Shaping a minibinder for a YlbF family regulator

How does a small protein grip a surface where greasy side chains lie among charges of both signs? That is the problem posed by this largely helical site on a YlbF family regulator from Eubacteriales. Covering methionine, leucine and phenylalanine is favorable, but any charge covered with them loses water and needs a partner.

The target sequence is: MGVYESTTKLASDIKDSKEYKEFRKYMKVIRSNPNYELTLNNHKKIEMDIRSKKLRGVKLDSKTLKISQDLRKQISANKDLKSYLECEQKFTTMMDKINKILASAVYEDYE

The starting design, a helical minibinder of 94 residues, is: DEAELNLVFAQRLLFQLIDKLAEALAEPNPKERKRLAEKYVRIYQRKVGALAKAVIALANQNPDKGDGELLKKKVQDVVDFVDNLGADELDALN

Structure prediction before any mutation:
């Protein structure tokens, strides 16, 4: 009984948090501009590609590096894109901490 | 919207898998290194798969156009990337 009430309260506190509200605000800003969505999608894809290649020890070609550099410049020069990524990081970091607390409480049940 | 949040979490899990695989590759014992890598790939494939199912279900429940088809494609790309990364890394450890 208390478990579900506490979980409902946690969900409410997450939705009331500055991290969630700011992230939702910028999600709407990004969604309203197709060029923003495209830039962010390409940035995430190229970053995933670069990080996986570094993991495997594969050398990065100059085309991939230039694409990454150009996207990073576009993002740093655009306040909306920069703010979105900052808000995304803050919100997902908060959620990671919450999930870590929950997992630690019941880690024996996950074995 | 909830589908968009699930996509963001799926993408973050992919970045976390890369970090976990780097951790596994630092293990000096070859059998333990492979065991850790297989464990993390399986865990993250399951987690990403669950989020992808949620995105697809939410997009199908609200077929009122919008970006539902785009969200389904984006989350499928994440699933495919996790699967390919897992296959590549496990092959490298054999």

Every structure and every effect on binding described here comes from computation, not from experiment. Each trial edits the baseline, meaning the best design so far, and only improvements are carried forward.

Would L21R, in binder helix 1, count as maturing affinity? No, predicted affinity falls sharply. Leucine rests against target L55, whereas the arginine variant cannot be placed on the target with confidence. A charge is probably unwelcome beside this nonpolar partner.

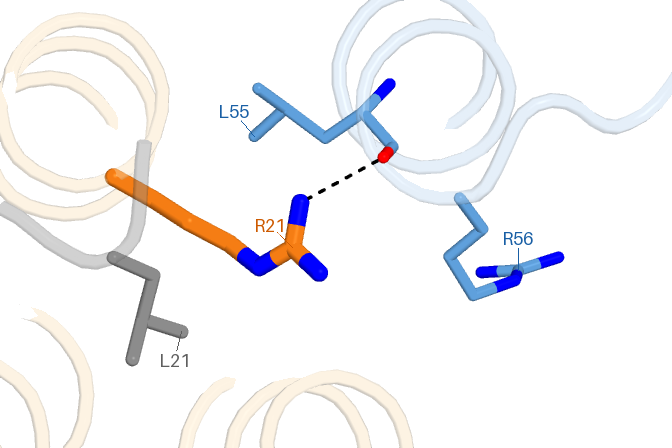
L21R near target L55 and R56, with the old side chain gray, the new one orange and target residues blue. Each close-up shows one of several predicted models, with close polar atoms joined by dashes; the description keeps to bonds found in a majority of the models.

Would E89N, in helix 3, bind less well than the baseline? No, it is predicted to bind about as well. Glutamate lies against target L55 and asparagine only grazes it, while binder L85 gains contact with target S52, perhaps compensating.

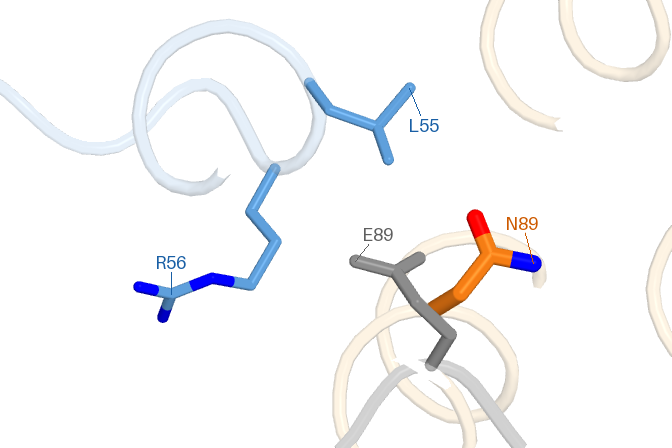
E89N beside target L55 and R56.

Following L21V, how does the binder compare with the baseline? Its modelled binding is worse. Valine still meets target L55, but binder Q11 and E89 lose their packing against target M48 and L55, respectively, even as binder K74 pairs with target E37. Being nonpolar seems insufficient here, and leucine's reach or shape may matter too.

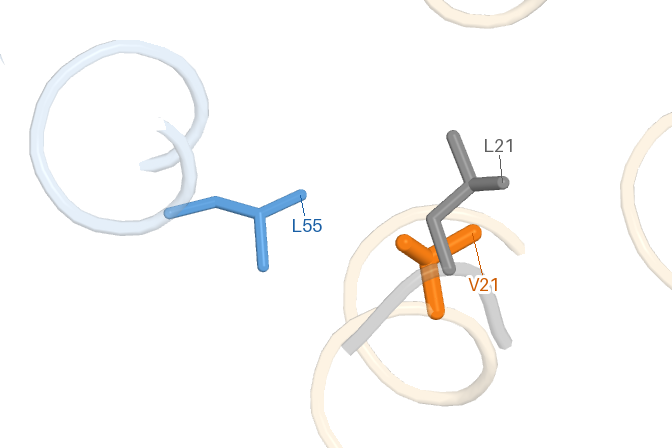
L21V beside target L55.

Is Q11V, in helix 1, likely to reinforce the interaction? No, predicted binding hardly moves. Glutamine hydrogen-bonds to target K44 and leans on M48, while valine only brushes K44, so those contacts appear dispensable.

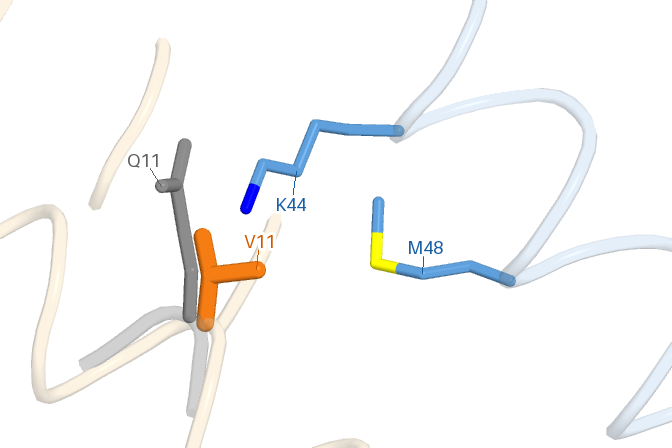
Q11V with target K44 and M48.

Would L25Q, further along helix 1, mature affinity? No, computed affinity stays flat. Glutamine keeps leucine's contact with target L55 and adds a hydrogen bond to its backbone, while binder E89 slips off that residue. Gain and loss may cancel.

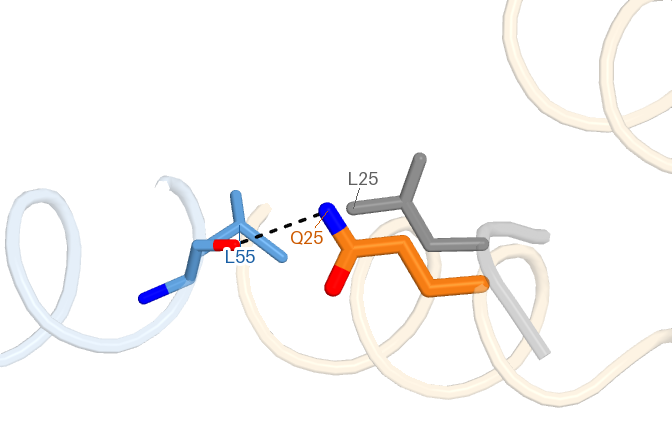
L25Q next to target L55.

Would A22V+L85V, in helices 1 and 3, bind less well than the baseline? Yes, weaker binding is predicted. Both original residues skim target L55, and binder L85 also skims target S52. The variant has no reliable modelled placement, so contacts cannot explain the loss, and neither edit can be singled out.

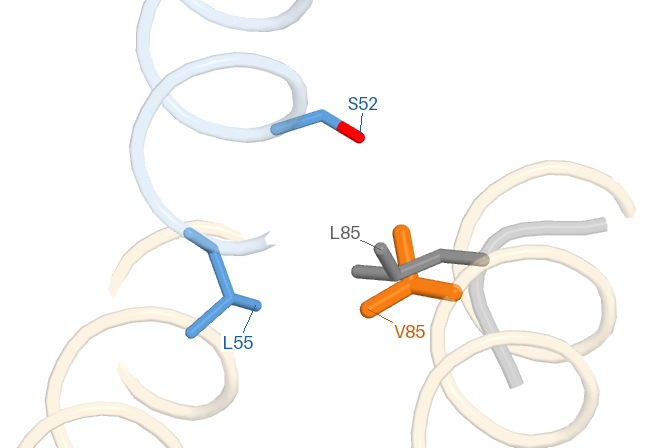
L85V with target S52 and L55.

How does the binder fare after V8L, in helix 1? It is expected to bind worse. Valine nestles against target F23 and E88, and leucine also reaches T92. Binder K20 gains a salt bridge to target E111, but binder E4 and L5 lose packing against target R31 and M27, respectively. The extra bulk may lever this end of the helix away.

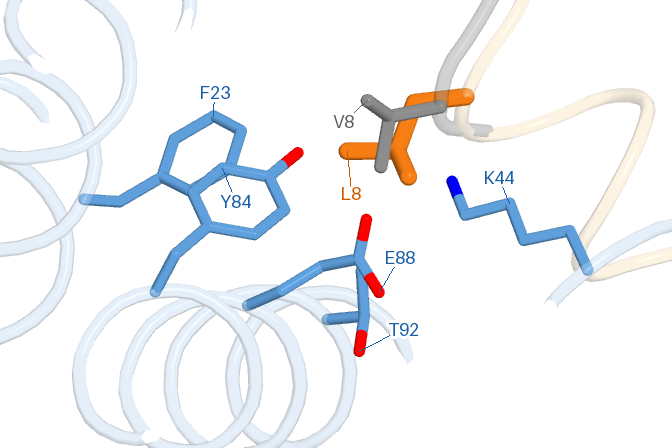
V8L among target F23, K44, Y84, E88 and T92.

Is V8R likely to strengthen the interaction? No, it is predicted to undermine it severely. Valine's fit against target F23 and E88 gives way to a complex with no trustworthy arrangement. Together with the leucine result, this suggests a space too tight for long side chains, even with a glutamate available for pairing.

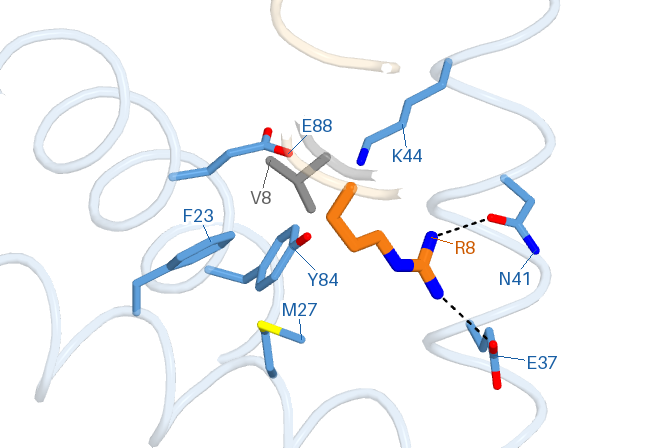
V8R amid target residues including F23, Y84 and E88.

Would R12N, in helix 1, be an affinity-maturing edit? Yes, predicted affinity rises, and the edit joins the baseline. Arginine lies against target T92 and D96, hydrogen-bonding to the first and forming a salt bridge with the second. Asparagine keeps the T92 packing and hydrogen-bonds to D96. A short, neutral side chain may cost less to immobilize and strip of water.

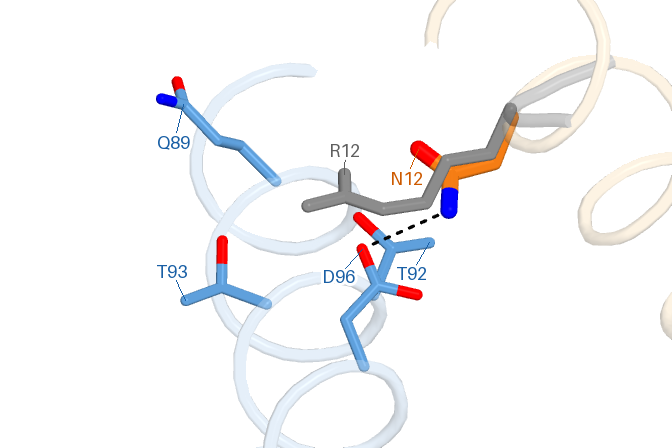
R12N with target Q89, T92, T93 and D96.

Would K74R, in helix 3, bind less well than this baseline? No, it is computed to bind better, and it is kept. Lysine scarcely reaches target N41, whereas arginine settles against N41 and E37 and forms a salt bridge with the latter. Its broad guanidinium group probably spans the pair better. Binder D1 and D67 also pick up salt bridges to target R31.

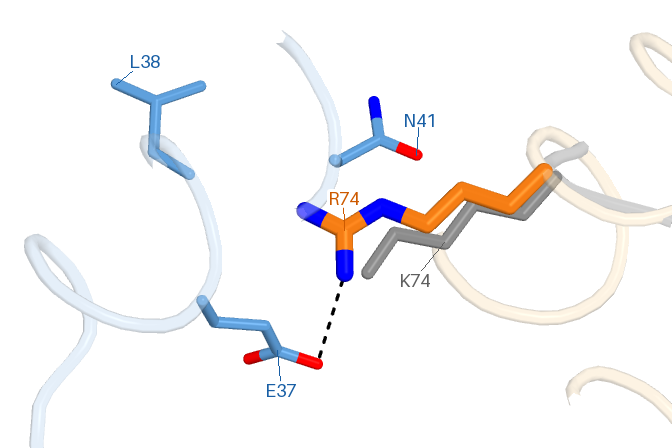
K74R with target E37, L38 and N41.

Following K47A, in helix 2, how does binding compare? It is predicted to be worse. Lysine just grazes target Y110, and alanine has no lasting contact. The effect may be indirect, since binder R74 loses its salt bridge to target E37, although binder D19 gains one to target R51.

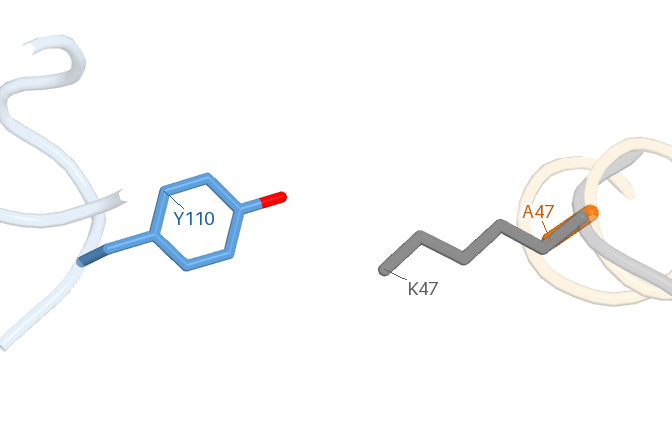
K47A near target Y110.

Is the interaction likely to be reinforced by F81L, in helix 3? No, modelled binding is much the same. The ring covers target M48, D49 and S52, while leucine retains only M48, which may be enough. Binder R74 again loses its bridge to target E37, so that loss alone is a doubtful explanation for the previous trial.

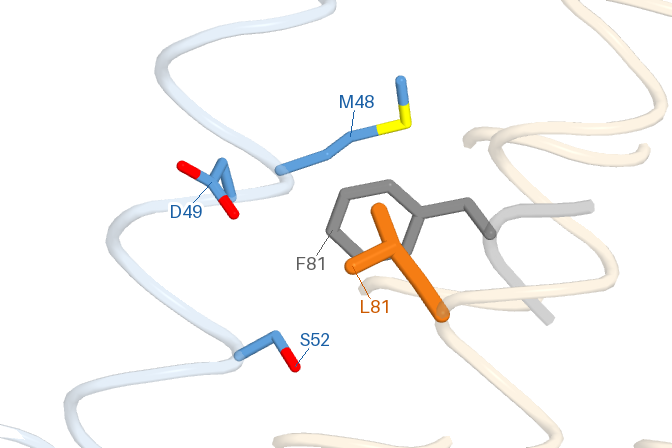
F81L with target M48, D49 and S52.

Does E4S, early in helix 1, mature affinity? No, predicted affinity is level. Serine still lies against target M27 and R31, and a hydrogen bond to R31 seems an adequate substitute for the salt bridge. Binder Q11 also loses its packing with target M48.

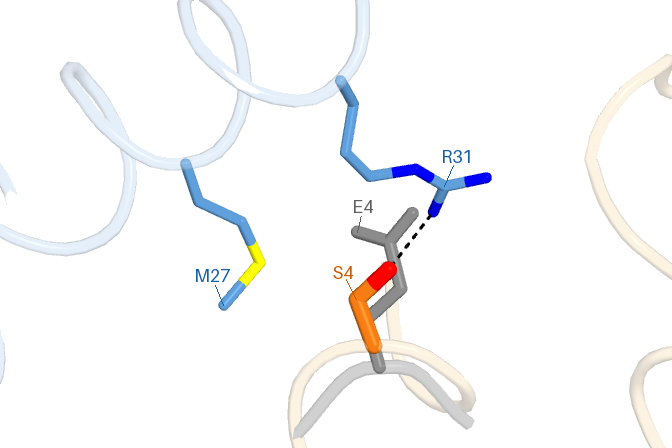
E4S beside target M27 and R31.

Would D67R+E89V, both in helix 3, bind less well than the baseline? No, far better binding is predicted, and both edits are carried forward. Binder position 67 trades a salt bridge with target R31 for one with E37, while lying against R31 despite their like charges. At position 89, packing against target L55 dwindles to a light touch on L55 and R56. Binder E4 and F9 lose packing with target R31 and M95, respectively. The new charge pair is a plausible cause, but neither edit is tested alone.

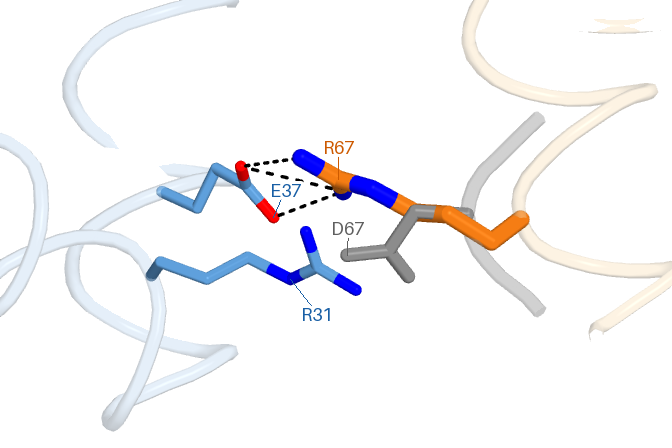
D67R with target R31 and E37.

After L5V+D88A, in helices 1 and 3, how does the binder compare? It is expected to bind comparably. Binder position 5 shifts from target F23 to M27, and position 88 stays against target R56 but gives up the salt bridge. Binder E4 and F9 gain contact with target M27 and M95, respectively, possibly offsetting the losses.

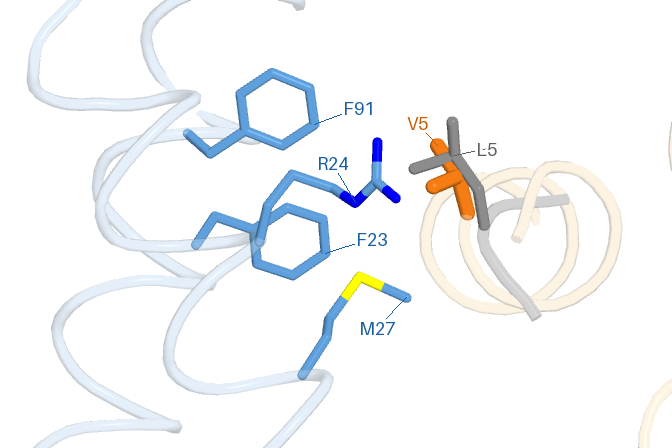
L5V among target F23, R24, M27 and F91.

Is L14A, in helix 1, likely to reinforce the interaction? Yes, predicted binding improves, and the edit enters the baseline. Alanine meets target M48 just as leucine does. Binder Q11 gains a hydrogen bond to target N41 and binder F15 reaches target K44, although binder D1 loses its bridge to target R31 and binder F81 leaves target D49. The smaller side chain may let the helix seat more closely.

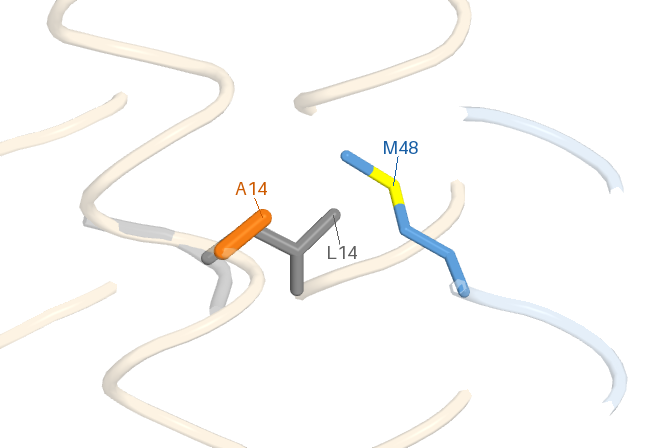
L14A beside target M48.

Would N12S count as maturing affinity? No, computed affinity holds steady. Serine keeps the contact with target T92 but drops the hydrogen bond to D96. This suggests that asparagine's advantage over arginine lies in size or neutrality more than in that bond.

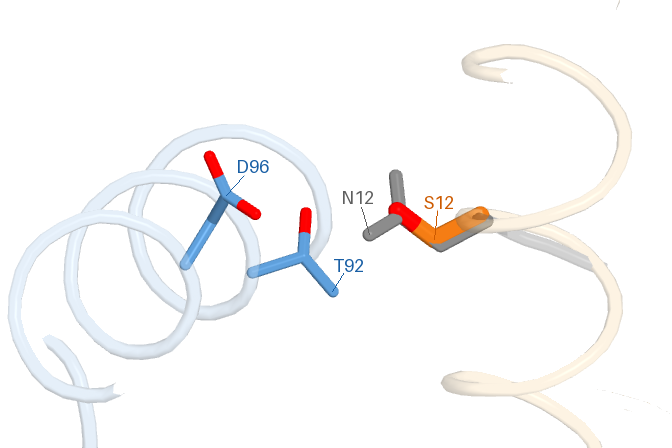
N12S with target T92 and D96.

Would D19S, in helix 1, bind less well than the baseline? No, it is predicted to do about as well. Aspartate's salt bridge to target R51 disappears and serine finds no stable partner, while binder D1 regains its bridge to target R31. One charge pair may make up for the other.

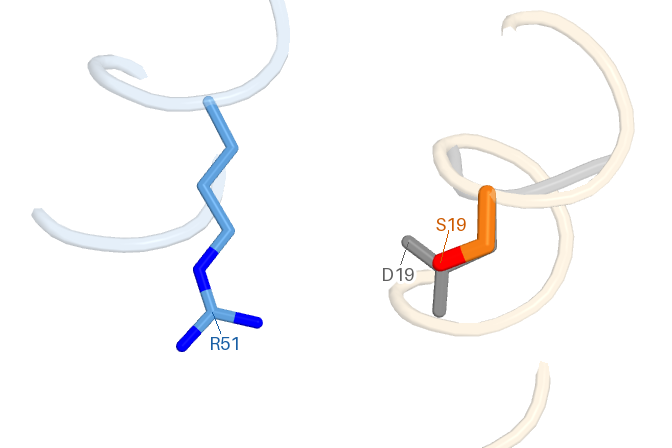
D19S near target R51.

The best design overall carries R12N+L14A+D67R+K74R+E89V. It is predicted to bind far better than the start, and its interface is modelled with confidence.

Its sequence is: DEAELNLVFAQNLAFQLIDKLAEALAEPNPKERKRLAEKYVRIYQRKVGALAKAVIALANQNPDKGRGELLKKRVQDVVDFVDNLGADVLDALN

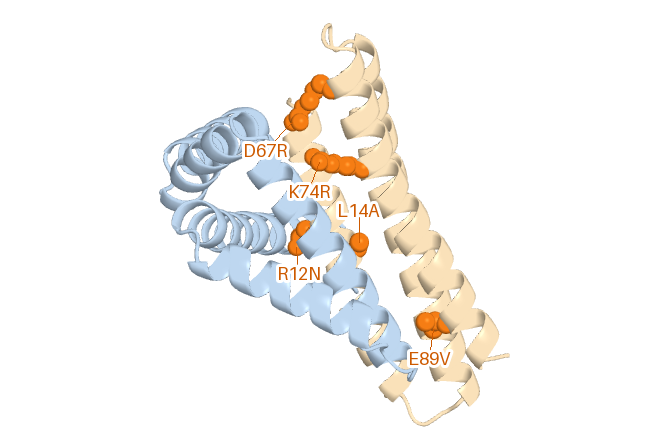
The whole final complex, with the target pale blue, the binder pale orange and side chains that differ from the start as orange spheres.

What, then, does this target want? The predictions favor a nonpolar stripe along binder helix 1, with L5 and V8 on target F23, F9 on target F91, F15 on target M48, and I18 on target L55. Binder F81 supports it from helix 3, where leucine also serves. Among the residues tried, the binder does best with compact valine at 8, alanine at 14, leucine at 21, and a short, neutral polar side chain at 12, facing target T92.

Around that stripe, the predictions favor arginines at binder positions 74 and 67, both paired with target E37, though the latter is supported only together with valine at 89. They also favor keeping binder K47, while the polar contacts of binder positions 4, 11 and 19 look replaceable. They advise against arginine at 8 or 21 above all, and also against leucine at 8, valine at 21, and valines at 22 and 85 together.